The binder covers a mixed surface on a CoA-binding protein from Bacillota: a patch of tyrosine, proline, cysteine and valine, bordered by loops and charged side chains.

Target sequence: MSQHEWLEYKNWAVIGASEKNRSYGRKITQRLLDEGYNVIPVSRNYDTILGEKSYQKLTEYDGPIDVVDFVISPSIGIRILDDVIEKGIKKILLQPGSASAALIQKAKNHDIEVLESCVLVLLSEK

The starting design is a 63-residue minibinder, with an acidic leading loop and two helices that lie against this surface.

Starting sequence: MNEEDEDDDEEELELLREMLEFIIEEIREILKNPENITPKQIRRLIRLAELYIEIREDFLELQ

Computed backbone of the complex, before any changes:
Amino acid sequence: MSQHEWLEYKNWAVIGASEKNRSYGRKITQRLLDEGYNVIPVSRNYDTILGEKSYQKLTEYDGPIDVVDFVISPSIGIRILDDVIEKGIKKILLQPGSASAALIQKAKNHDIEVLESCVLVLLSEK
Amino acid sequence: MNEEDEDDDEEELELLREMLEFIIEEIREILKNPENITPKQIRRLIRLAELYIEIREDFLELQ
Repeated sequence: MSQHEWLEYKNWAVIGASEKNRSYGRKITQRLLDEGYNVIPVSRNYDTILGEKSYQKLTEYDGPIDVVDFVISPSIGIRILDDVIEKGIKKILLQPGSASAALIQKAKNHDIEVLESCVLVLLSEK
Repeated sequence: MNEEDEDDDEEELELLREMLEFIIEEIREILKNPENITPKQIRRLIRLAELYIEIREDFLELQ
């Protein structure tokens, strides 16, 4: 599957979403919302992000999730990957700075497709 | 928790730094073969440069 075909999926969780002004997590969340995606923000610090209900854990959201976008350190991300595995989600995007060899290998061991890219850059490639 | 807020700031700066480096590498890849750059790639360069400026402003503001 090409990297741009990932953008055809509509339900995106953002791990490391934030309401902090000028943060990368906020920018990703805003851009996905602006492009018409259904965005599920996941953050330990916020109840609402950009008008969307935010969840402290991925497993608290019971609706559909197609892609999980990681914008958080890989030491934290590898633990959150357990929630991705539990929910049976099969696609993760690792933003720059969010990848590690251990995280990627763990995802691949559970048949999770991994994309190392930036969703902002992918959206700009039209 | 308050420690998570401080970790978020330091983590955020590192993520922004990694994003800046990623954008630069995307630009370098397009410019690698300047004789083959298409109009579509030129438009992409413009958008990458605009994104770089935006992320750099975020990085400087958060420091």

Every structure and outcome here comes from computing and comparing models, with nothing measured. Each mutant is made from the running best, initially the starting design, and all mutations are in the binder.

## Mutant 1: E12M and L15I

In the first helix, Glu12 touches the target's Ser23 and hydrogen-bonds to its Tyr24 backbone, while Leu15 rests on its Val71, Ile72 and Gly97. What do E12M and L15I do?

Result: Computed binding hardly moves, and neither is kept. Met12 loses the hydrogen bond while Ile15 adds contact with target Tyr24, so the effects may offset.

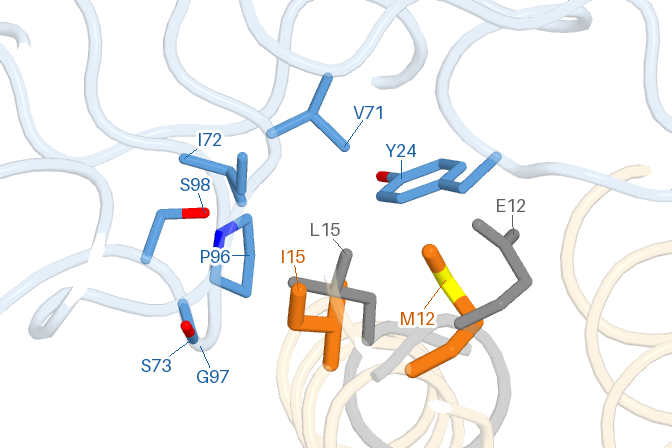
E12M and L15I near target Tyr24, Val71 and Ile72, with old side chains gray, new ones orange and target residues blue. Only one of the repeated predictions is pictured each time, with dashes for its possible hydrogen bonds; the discussion ignores those that don't recur across predictions.

## Mutant 2: E18D and R47E

Glu18 lies against target Pro96 and Gly97, and Arg47, in the second helix, hydrogen-bonds to the backbone of target Ser124. How do E18D and R47E fare?

Result: The mutant is predicted to bind worse and is dropped. Asp18 keeps its neighbours, but Glu47 cannot donate the hydrogen bond. That loss is a plausible cause, though neither mutation is tested alone.

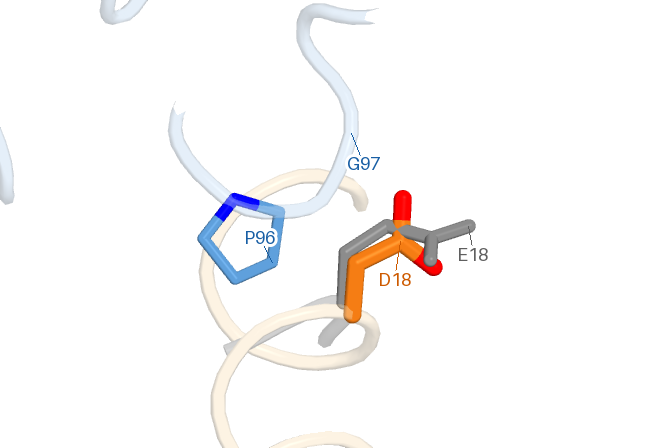
E18D beside target Pro96 and Gly97.

## Mutant 3: L16H

Leu16, in the first helix, leans on target Tyr24. What happens when L16H puts a polar ring there?

Result: The modelled interaction gets stronger, and L16H joins the running best. His16 still meets Tyr24, touches target Ser23 and hydrogen-bonds to the backbone of target Arg22. Histidine probably suits this spot because it can both pack and bond.

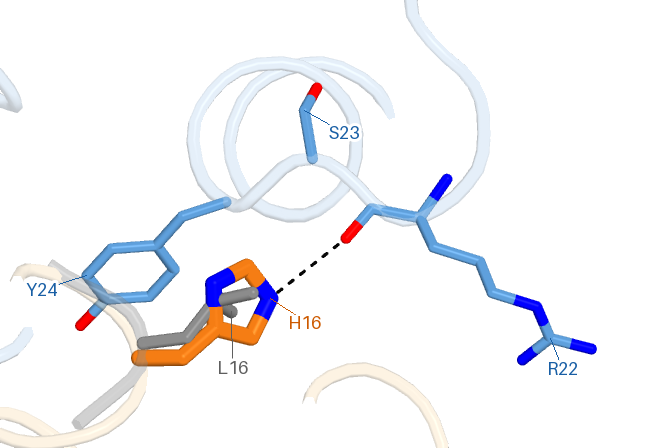
L16H with target Arg22, Ser23 and Tyr24.

## Mutant 4: F22L

The first helix's Phe22 spans target Pro96, Ser117, Cys118 and Val121. What does the smaller side chain of F22L do?

Result: Computed binding goes down, so Phe22 stays. Leu22 reaches only Cys118 and Val121, suggesting that this patch needs breadth as well as hydrophobicity.

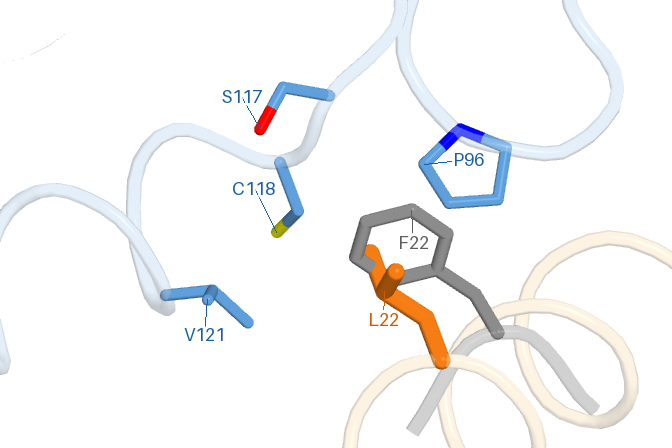
F22L against target Pro96, Ser117, Cys118 and Val121.

## Mutant 5: I55R and E57A

In the second helix, Ile55 contacts target Lys27, and Glu57 grazes target Arg22. What follows from I55R and E57A?

Result: The mutant scores level with the running best and is set aside. Arg55 brings a like charge near Lys27, and binder Glu54 loses its salt bridge there. The contacts don't explain why this is tolerated.

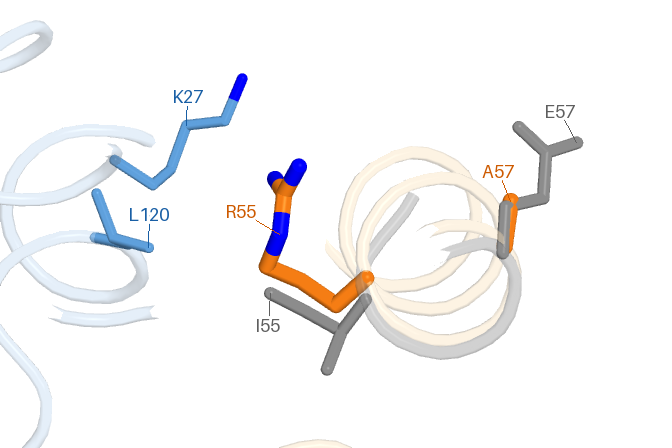
I55R and E57A, with target Lys27 and Leu120.

## Mutant 6: D5F and L48M

Asp5, in the leading loop, has no lasting partner, while the second helix's Leu48 sits on target Val121. Do D5F and L48M matter?

Result: Predicted binding is about the same, and neither is retained. Phe5 only brushes target Arg44 and Ile76, and Met48 appears to do leucine's job on Val121.

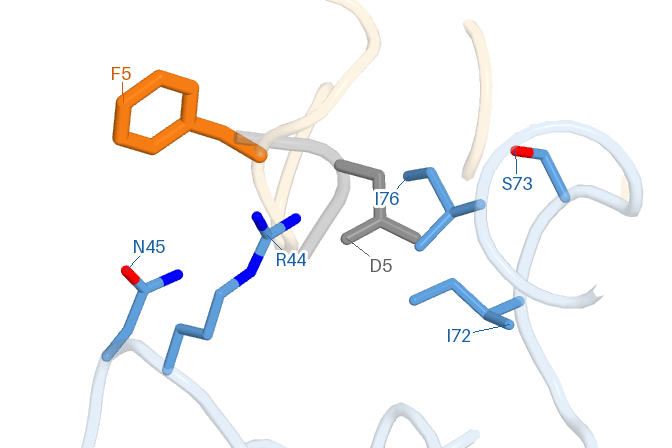
D5F near target Arg44 and Ile76.

## Mutant 7: E57K

Binder Glu57 only skims target Arg22. What does reversing its charge with E57K do?

Result: The modelled interaction is essentially unchanged, and Glu57 stays. Lys57 finds no stable partner, probably because the position lies at the fringe of the interface.

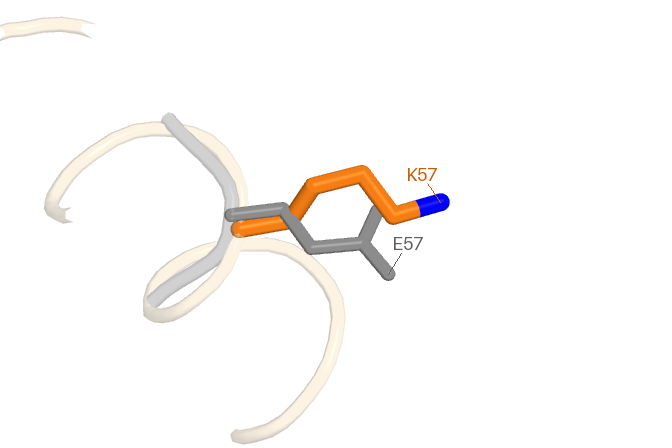
E57K, with no target residue close enough to draw.

## Mutant 8: E18D and F22T

Binder Glu18 and Phe22 share target Pro96, with the former also on its Gly97 and the latter on its Ser117, Cys118 and Val121. What if E18D and F22T shorten both?

Result: The mutant is predicted to bind far more weakly and is discarded. Each new residue touches only Pro96. Losing the ring is the likely main cause, given F22L, though E18D may contribute.

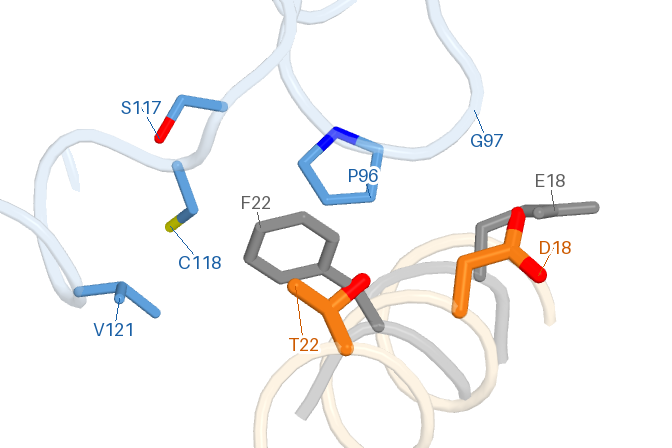
E18D and F22T with target Pro96, Gly97, Cys118 and Val121.

## Mutant 9: L15F

In the running best, Leu15 contacts target Val71 and Gly97. How does the bulkier L15F compare?

Result: It scores about the same, so Leu15 remains. Phe15 adds target Tyr24 and Ile72 to its neighbours, yet the site seems to accept several hydrophobic shapes without rewarding extra contact.

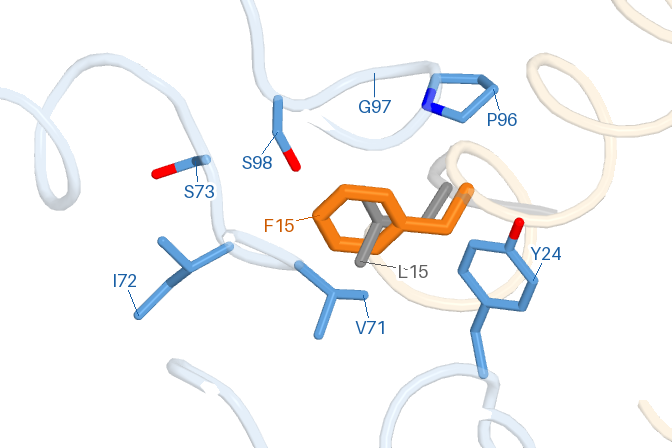
L15F among target Tyr24, Val71, Ile72 and Gly97.

## Mutant 10: D7E and I55V

Asp7, in the binder's loop, makes no consistent contact, and Ile55 lies on target Lys27. What comes of D7E and I55V?

Result: Computed binding holds steady, and both are left behind. Neither new residue keeps a hold on the target, which suggests Ile55's contact is dispensable.

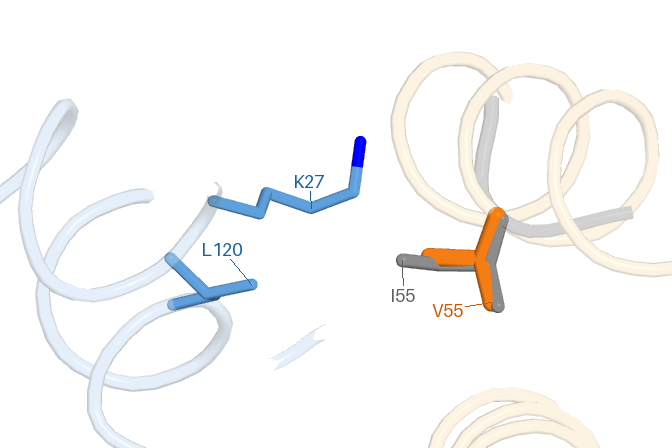
I55V near target Lys27 and Leu120.

## Mutant 11: R47K and E54Q

Arg47 bonds to the backbone of target Ser124, and Glu54 forms a salt bridge with target Lys27. What do R47K and E54Q change?

Result: Predicted binding is similar, and the running best stands. Lys47 touches Ser124 without the hydrogen bond, and Gln54 scarcely reaches Lys27. The lost bond alone therefore seems insufficient to explain mutant 2, where the negative charge or E18D may matter more.

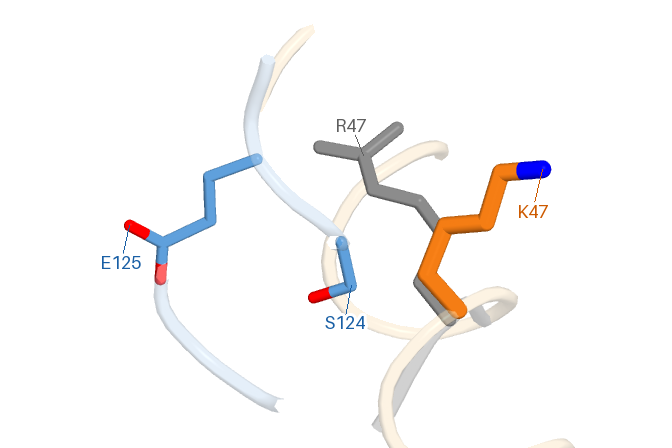
R47K beside target Ser124 and Glu125.

## Mutant 12: D5L and L51F

Binder Asp5 has no regular partner, and Leu51, in the second helix, meets target Leu120 and Val121. How do D5L and L51F perform?

Result: The modelled interaction is about as strong as before, and neither carries forward. Leu5 settles against target Ser43, Arg44, Ile72 and Ile80, and Phe51 adds target Cys118. Why this extra packing earns nothing is unclear.

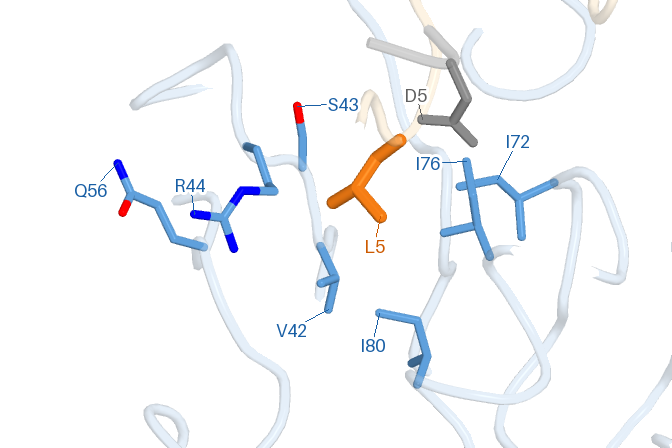
D5L near target Ser43, Arg44, Ile72 and Ile80, with the old binder laid onto the new pose.

## Mutant 13: F22Q and D58Y

Phe22 covers the patch around target Cys118, and Asp58, late in the second helix, forms salt bridges with target Arg22 and Lys27. What is the effect of F22Q and D58Y?

Result: The mutant scores far below the running best and is dropped. Gln22 touches only target Pro96, and Tyr58 lies on target Arg22 and Ser23 without salt bridges. The binder shifts, and its Glu12 and His16 lose their hydrogen bonds to the target backbone. Either mutation, or both, could be responsible.

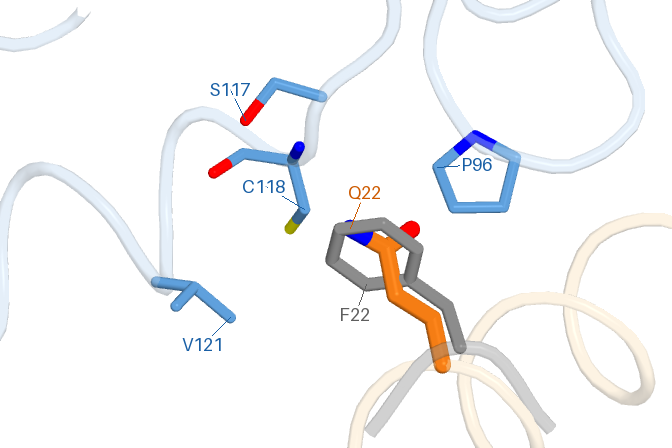
F22Q with target Pro96, Ser117, Cys118 and Val121.

## Mutant 14: M19L and R44K

The first helix's Met19 sits among target Tyr24, Pro96 and Cys118, while the second helix's Arg44 pairs with target Glu125. What about M19L and R44K?

Result: Computed binding goes up, and both enter the running best. Each keeps the same partners, so contacts don't explain the gain. The less flexible leucine might fit more readily, but its effect is not isolated.

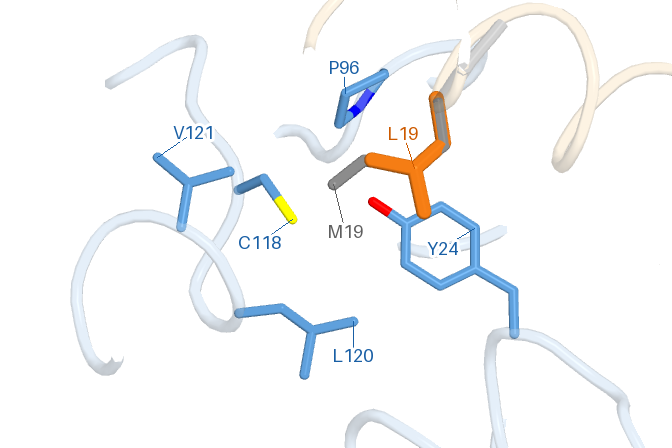
M19L among target Tyr24, Pro96 and Cys118.

## Mutant 15: M1N and E26R

Met1, at the binder's tip, grazes target Arg44, and Glu26, in the first helix, sits close to target Glu125. Where do M1N and E26R lead?

Result: The mutant is predicted to bind more tightly, and both are kept. Arg26 forms a salt bridge with Glu125 as binder Lys44 loses its own. It also hydrogen-bonds to target Gln3 and rests on target Val121. Turning repulsion into attraction is the likely reason, but although Asn1 has no steady partner, the loop gains contacts and M1N cannot be ruled out.

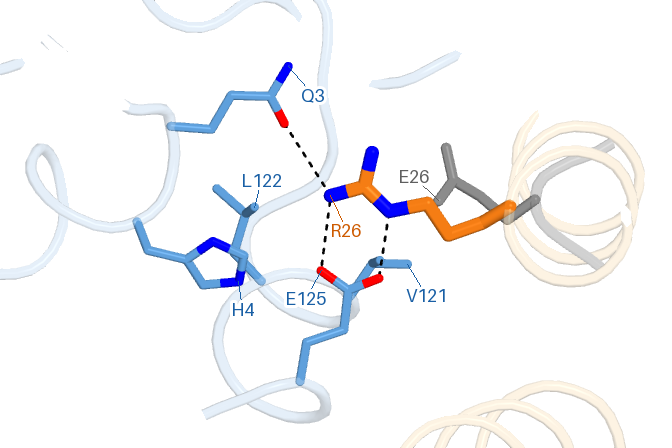
E26R with target Gln3, Val121 and Glu125.

## Mutant 16: N2D and E12Q

Asn2, in the binder's loop, has no lasting contact, while Glu12 touches target Ser23 and bonds to the backbone of target Tyr24. What do N2D and E12Q bring?

Result: Computed binding is little changed, and neither is adopted. Asp2 gains a salt bridge with target Arg79, to no evident benefit. Gln12 preserves glutamate's contacts, so these apparently need no charge.

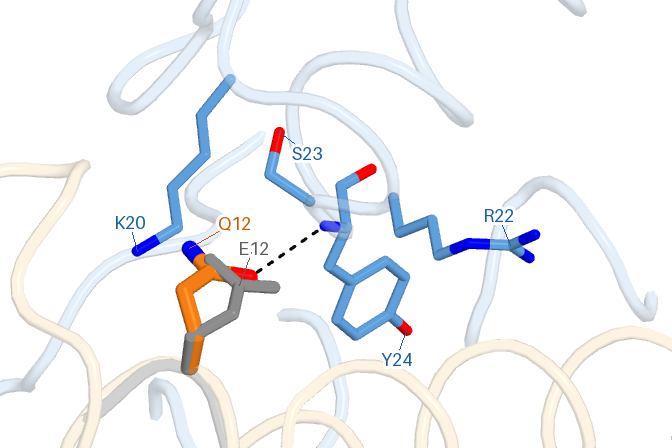
E12Q near target Ser23 and Tyr24.

## What this target wants

The overall best is mutant 15, which carries M1N, L16H, M19L, E26R and R44K. It is predicted to bind far better than the start, with a confidently modelled interface.

Final sequence: NNEEDEDDDEEELELHRELLEFIIERIREILKNPENITPKQIRKLIRLAELYIEIREDFLELQ

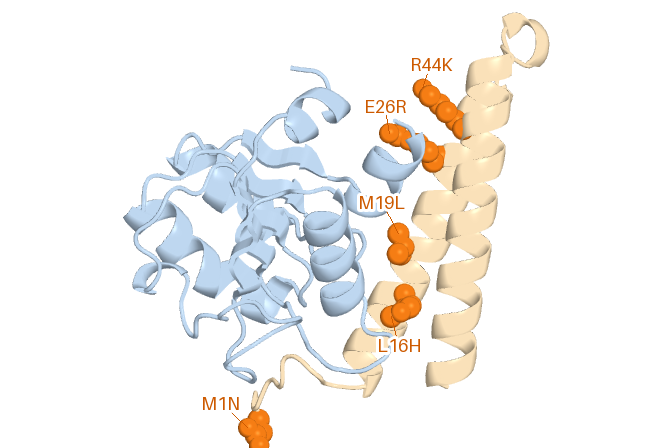
The final complex, with the target pale blue, the binder pale orange and side chains that differ from the start as orange spheres.

The predictions favor a hydrophobic centre, with a broad aromatic ring at binder position 22 over target Pro96, Cys118 and Val121. Nonpolar side chains at 15, 19, 48 and 51 surround it. Leucine at 19 is favored in combination with lysine at 44, while extra bulk at 15 or 51 brings no clear gain.

Around that centre, they favor matched polar groups: histidine at 16 to reach the backbone of target Arg22 and, probably, arginine at 26 facing target Glu125. Aspartate at 58, between target Arg22 and Lys27, is prudent to keep, though it is never changed alone. Positions 5, 12, 54, 55 and 57 appear tolerant.

Above all, the models argue against replacing binder Phe22 with something smaller or polar. They also suggest avoiding acids at 26 and 47, near the target's Glu125, and being wary of shortening binder Glu18, although those cautions rest on paired mutations.